# Designing a minibinder against a hemipteran pyridoxal kinase

A tryptophan, flanked on its helix by smaller nonpolar side chains, is the landmark of this site on pyridoxal kinase from Hemiptera. The binder is a 67-residue miniprotein. All structures and binding effects described here are computed, and none comes from an experiment.

Target sequence: MEPARVLSIQSHVVRGYVGNKSATFPLQLLGFEVDAINSVQLSNHTGYEHFQGQILDENDLEVLFNSLRKNNLLHYSHLLTGYIGSPSFLQKVASAVKELKSINPKLRYVCDPVMGDDGKMYVPESLLPIYKETILPLADVITPNQYELELLSGRSITSVDDAWSAIESFHSKVAKL

Starting binder: RRLIVFVTLNGAKKNFFDLAELMERLDEFEDDDLVVFFRESSGSSSSRRSYINGEKVPYSFKSLKKR

Predicted structure:
Amino acid sequence: MEPARVLSIQSHVVRGYVGNKSATFPLQLLGFEVDAINSVQLSNHTGYEHFQGQILDENDLEVLFNSLRKNNLLHYSHLLTGYIGSPSFLQKVASAVKELKSINPKLRYVCDPVMGDDGKMYVPESLLPIYKETILPLADVITPNQYELELLSGRSITSVDDAWSAIESFHSKVAKL
Amino acid sequence: RRLIVFVTLNGAKKNFFDLAELMERLDEFEDDDLVVFFRESSGSSSSRRSYINGEKVPYSFKSLKKR
């Protein structure tokens, strides 16, 4: 019996904690094997005056998947995704979800639909339709903040009841798929 | 098709330990459940709420499975 194994496609920082660096330890404590793809590697989070690093594009992701595929290593119980900065990368993630689920139909996709906070969108607006139309039908768990829930539902949220109604509205759409 | 929504409200921050616990227990939910977790901040404290198919339940993954 193999342990639960998470493929985690998230950001990384050298100093501090974001994305993969924040998620890995809690998962390991609960007995998950964690394979990290650091889609973004920065010196530190972007709240500092200076930050630099590298960003994987969709071709870089395919290079990694190709080798994992050739070595028969694409066996995961979970996929976890976080910050994604480009529409082409997000589309590639959607393709990866489909491939991983074809290998393991029981795979659970946990999607953090990172788009913004407090009324400010800090990713390209073109990500929103991809999340709504392509990613949501594939996801088993989503972890939006309040602003991201407003974006996904197209509704203003000022109460728990508003949040519930918003979630119910798009759940009924994805359940039909 | 089951969808689990883990929402942070009113400026609450994501808790990766709660997410990891959720990931461990995903198979405890029925395929057609809509499960919602709210994590919110109020004053000097934070609170968590959970719902299964619109019914408020105690915030515990084991209590989220309704039969």

In the starting model, the binder's first strand makes backbone hydrogen bonds with the target's D140, I142, P144 and Q146. Its second and third strands cover the target helix carrying W164, while its own helix lies against the target's S22, A23, P26 and L27. Each round changes the best design so far and is judged against it.

## The tryptophan patch and the binder's helix

What happens with F38M, in the binder's second strand? Predicted affinity rises. The phenylalanine rests against the target's V160, A163 and I167; methionine keeps V160 and A163 but meets W164 in place of I167. A flexible nonpolar chain may settle into this patch more easily than a rigid ring. F38M is carried forward.

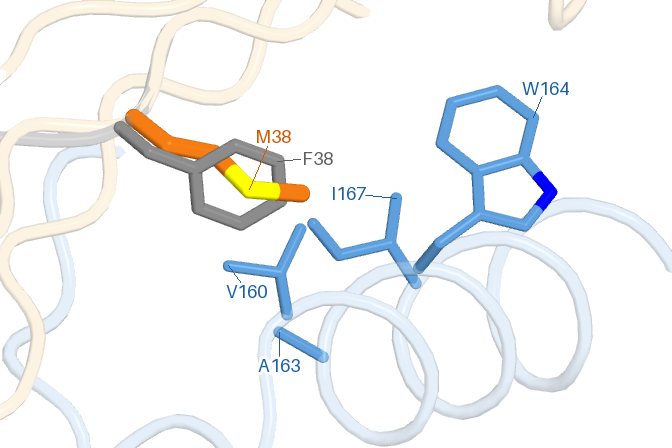
F38M, with the old side chain in gray, the new one in orange, and the target's V160, A163, W164 and I167 in blue. Here and below, any dashes link polar atoms that lie close in one sampled model; the discussion ignores those that don't recur across predictions.

How does F16Q/Y51I fare, changing the binder's helix and third strand together? Predicted affinity rises again, and both substitutions are kept. Glutamine 16 lies against the target's S22 and A23, as phenylalanine did, and its polar end may suit the serine. At position 51, tyrosine leans on the target's W164, whereas isoleucine only grazes E168. The binder's R49 moves from V160 to W164, its R1 reaches A175, and its D33 gains a backbone hydrogen bond to H171. Neither substitution can be credited alone.

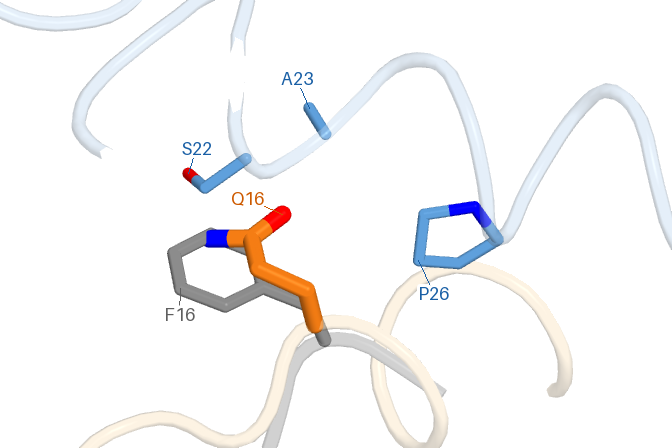
F16Q beside the target's S22, A23 and P26.

## The binder's N-terminal end and its surroundings

What does L3I/V5L do in the first strand? Predicted affinity falls sharply, so the pair is dropped. Binder position 3 extends its reach from the target's H171 to W164, I167 and E168 as well. Position 5 keeps I167 but exchanges I142 and P144 for W164. The binder shifts, and its I4 loses the backbone pairing with the target's D140, which now pairs with the binder's V35. The reshaped side chains probably disturb the strand's seating, though their separate effects are unknown.

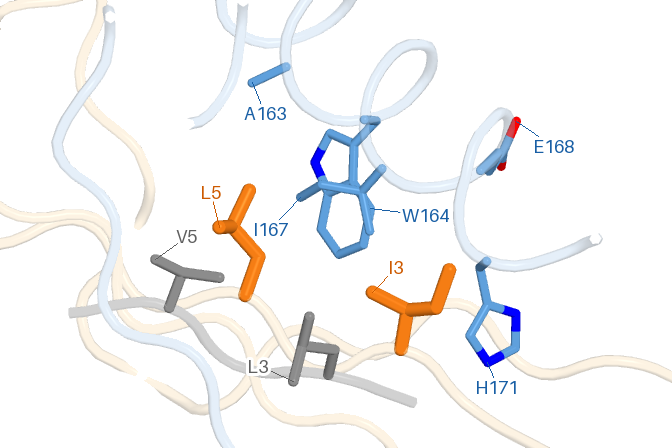
L3I/V5L near the target's A163, W164, I167, E168 and H171, with the old binder laid onto the new pose.

What follows from R1I, at the tip of the chain? There is a large fall in predicted affinity, and arginine stays. Both residues make a backbone hydrogen bond to the target's H171, but isoleucine touches V174 instead of A175. The pose moves, and the binder loses its L3 contact with H171, its R49 contact with W164 and its D27 salt bridge to R108. The long, charged arginine may help position this end, although the local contacts do not show how.

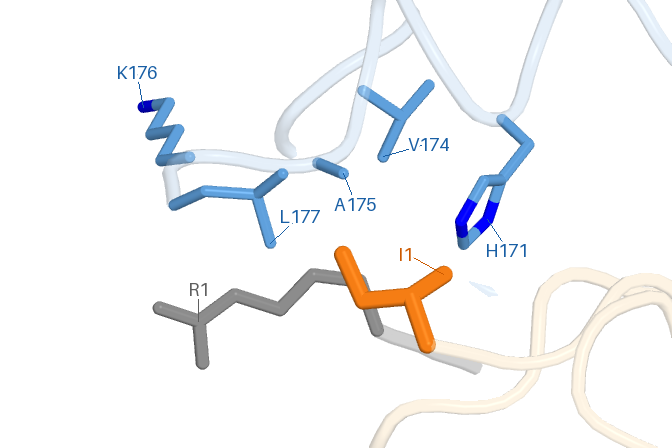
R1I with the target's H171, V174, A175, K176 and L177.

What about R2H/M38F, which alters the opening loop and restores phenylalanine in the second strand? Predicted affinity is about level, and the pair is not adopted. Arginine 2 skims the target's A139 and D140, and histidine is similarly loose beside R108 and D140. Phenylalanine 38 now touches the same target residues as methionine: V160, A163 and W164. Methionine's earlier advantage may depend on context, or removing a positive charge near the target's R108 may offset its loss.

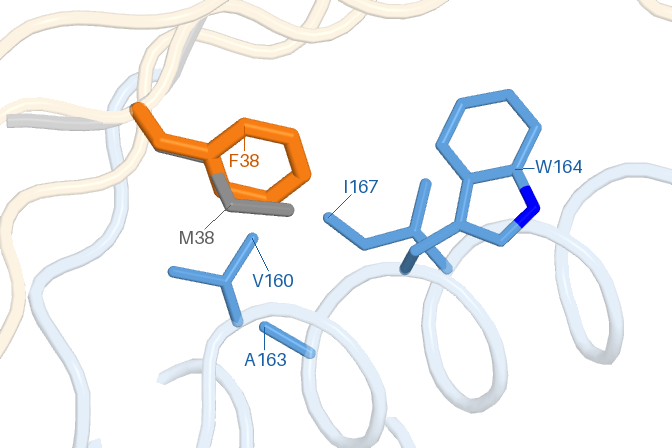
M38F among the target's V160, A163, W164 and I167.

## The helix face and the strands

How does the design respond to F17M, in the binder's helix? Predicted affinity hardly moves, and phenylalanine is retained. The ring contacts the target's F25 and P26, while methionine contacts P26, L29 and L30. This nonpolar surface seems to accept either side chain, with one set of contacts standing in for another.

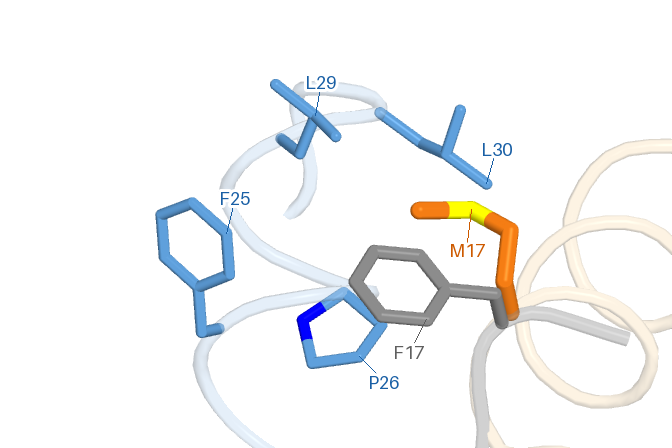
F17M next to the target's F25, P26, L29 and L30.

What comes of I4L, in the first strand? Predicted affinity falls steeply, and the substitution is discarded. Both residues pair through their backbone with the target's D140 and I142 and press against V141, so the contacts do not explain the loss. One possibility is shape: isoleucine branches at its beta carbon, which favors an extended strand, while leucine branches farther out.

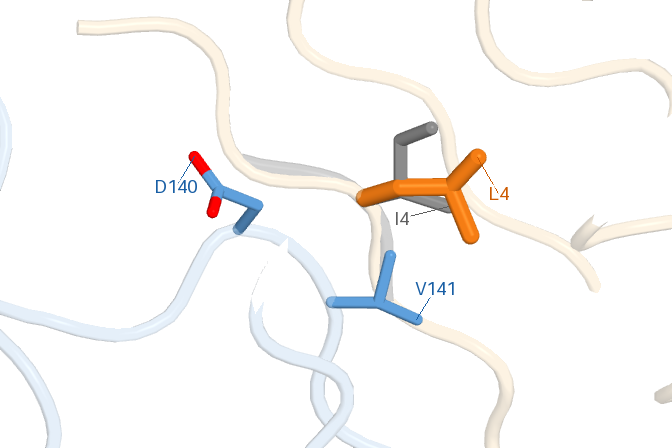
I4L alongside the target's D140 and V141.

What is the effect of R48L, in the third strand? Predicted affinity rises, and the substitution joins the best design so far. Neither arginine nor leucine makes lasting contact with the target. Elsewhere, the binder's L34 gains contact with W164, its R49 returns from W164 to V160, and its F17 leaves F25. The benefit is presumably indirect, perhaps through a steadier binder sheet once a charge beside R49 is removed.

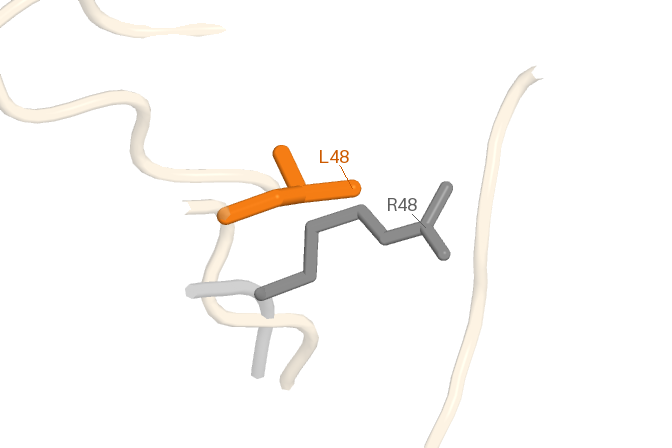
R48L, with no target residue near enough to be drawn.

How does I4V compare? Predicted affinity is essentially unchanged, and isoleucine remains. Valine preserves the backbone bonds to the target's D140 and I142 and the contact with V141. It is smaller than isoleucine but also beta-branched. Together with the leucine result, this suggests that branching matters more here than an extra carbon.

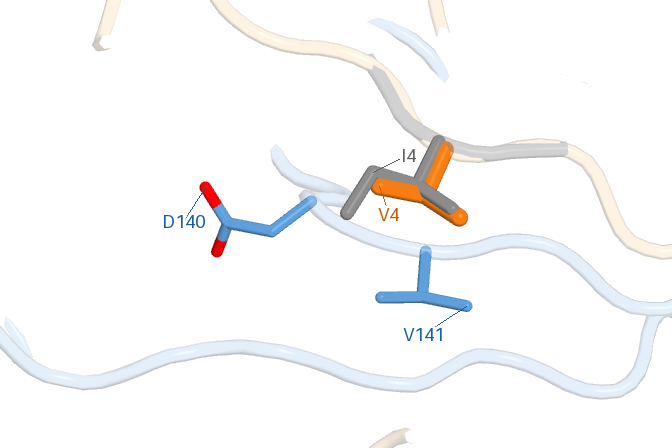
I4V beside the target's D140 and V141.

## Around the target's V141 and P26

Where does L22Y, in the binder's helix, leave the design? Predicted affinity falls, so leucine is kept. Leucine just brushes the target's V141, and tyrosine finds no steady partner on the target, although the binder's F6 gains contact with T143. The larger ring may fit poorly between the binder's helix and its neighbors.

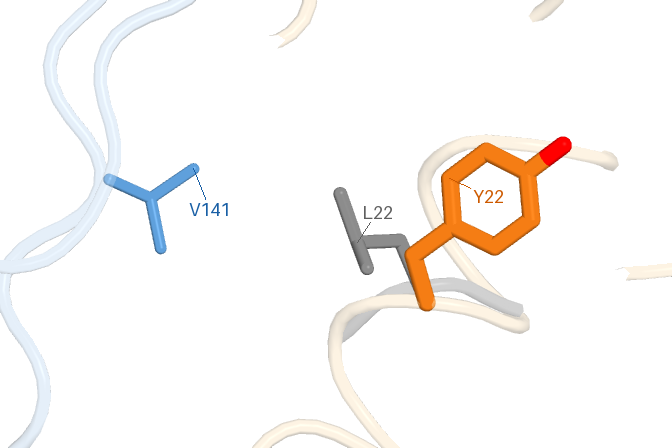
L22Y near the target's V141.

What does A20D do in the same helix? It brings a steep fall in predicted affinity and is set aside. Alanine sits against the target's P26 and L27, whereas the aspartate variant yields no reliable pose from which to read contacts. A likely reason is that a larger, charged group is costly to bury against these nonpolar residues.

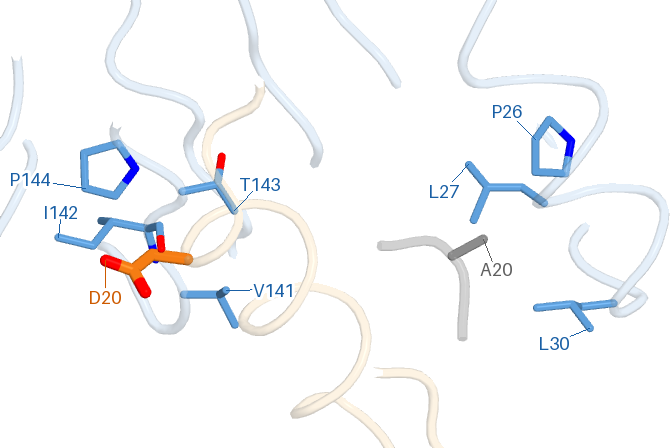
A20D laid onto the earlier design's pose, with the target's P26, L27, L30, V141, I142, T143 and P144.

And M23P, a helical turn farther along? Predicted affinity falls a long way, and methionine stays. It nestles among the target's V6, L27, H78 and V110 and makes a backbone hydrogen bond to H78, while proline only brushes H78. The binder also loses packing of K14 on T143, Q16 on A23 and E24 on F32. Proline is short and lacks a backbone NH, so it probably both empties the pocket and distorts the helix.

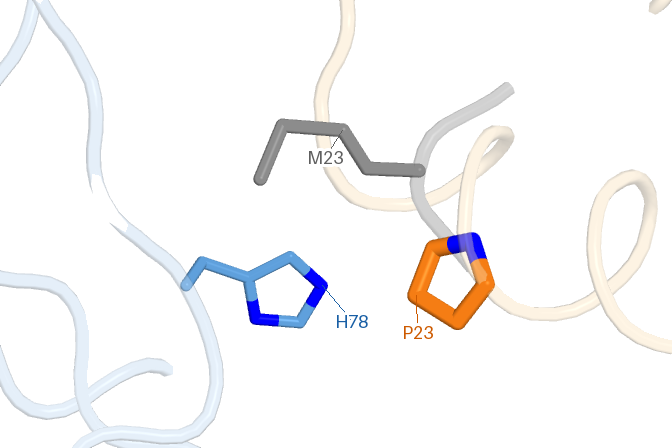
M23P by the target's H78, with the old binder laid onto the new pose.

What results from I4Y/Q16M, spanning the first strand and the helix? Predicted affinity falls heavily, and neither substitution is kept. The binder adopts a different pose, in which tyrosine 4 has lost isoleucine's contact with the target's V141 and its backbone bonds to D140 and I142. Methionine 16 still touches the target's S22 and A23, as glutamine did. The bulky tyrosine is the likelier cause, given the sensitivity of position 4, but the pair does not isolate it.

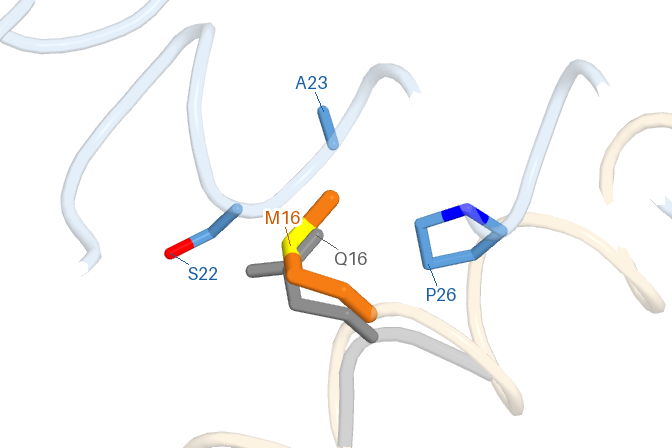
Q16M with the target's S22, A23 and P26.

How does L22F turn out? Predicted affinity falls, and leucine is again retained. Phenylalanine rests more fully on the target's V141 than leucine does, and the binder's F17 regains F25, so lost contact is not the explanation. Since tyrosine also does worse, aromatic bulk seems a more likely problem than tyrosine's hydroxyl.

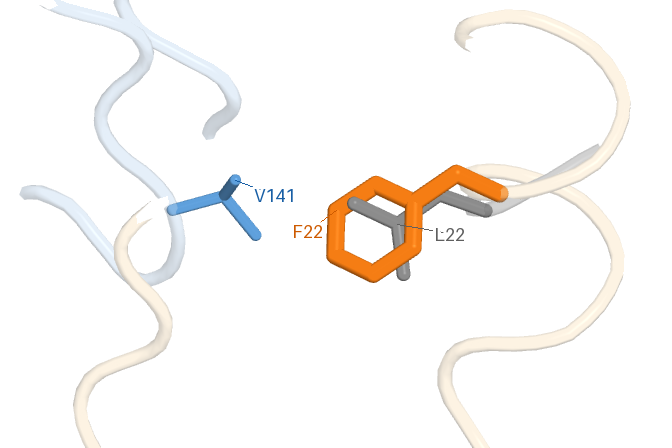
L22F beside the target's V141.

What happens with T8L, farther along the first strand? The fall in predicted affinity is large, and threonine stays. Its backbone pairs with the target's P144 and Q146, whereas leucine holds no steady contact. The binder shifts, its V7 leaves P144 and its L9 leaves A163. As at position 4, losing a beta-branched residue may unsettle the strand, though the loss of threonine's hydroxyl could also matter.

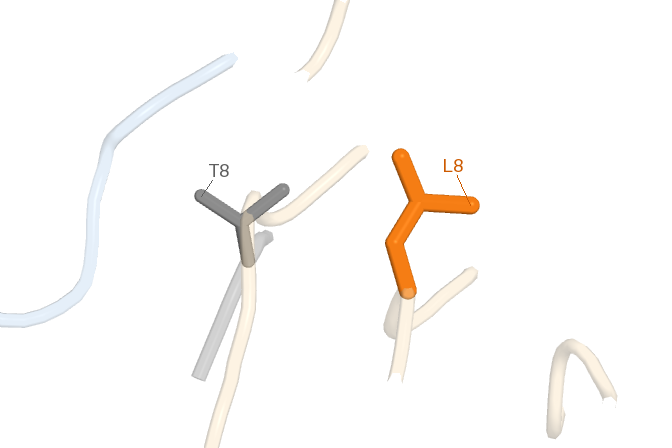
T8L, with the old binder laid onto the new pose and no target residue close enough to be drawn.

## The whole interface

The best design overall carries F16Q/F38M/R48L/Y51I. Its predicted affinity is far above that of the starting binder, and its interface is modelled with confidence.

Final binder: RRLIVFVTLNGAKKNQFDLAELMERLDEFEDDDLVVFMRESSGSSSSLRSIINGEKVPYSFKSLKKR

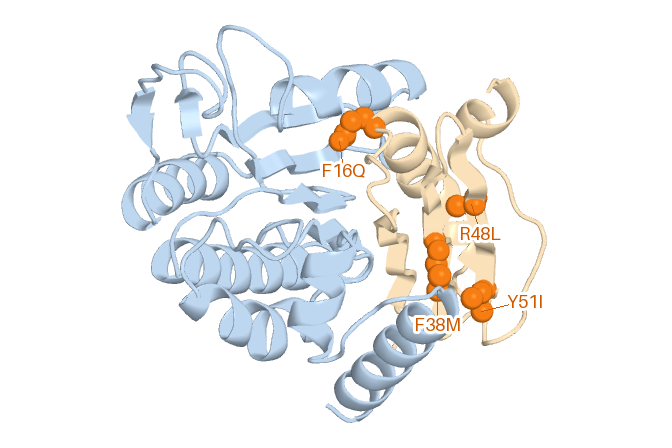
The final complex, with the target in pale blue, the binder in pale orange, and the side chains that differ from the start as orange spheres.

The predictions favor a first strand that keeps its backbone paired with the target's D140, I142, P144 and Q146. That goes with isoleucine or valine at binder position 4, threonine at 8, and the original R1, L3 and V5. In the binder's helix, they favor a small alanine at 20 against the target's P26 and L27, a long nonpolar methionine at 23 beside H78, and leucine at 22. Position 17 accepts phenylalanine or methionine.

Around the target's W164, the best model uses nonpolar side chains at binder positions 34, 36, 38 and 51. Methionine is favored at 38, though perhaps not in every context, and isoleucine at 51 is supported only together with glutamine at 16. Leucine at 48 helps without steadily touching the target. The predictions argue against leucine at 4 or 8, isoleucine at 1, aspartate at 20, aromatic rings at 22, proline at 23, and changes that pull the first strand out of its pairing.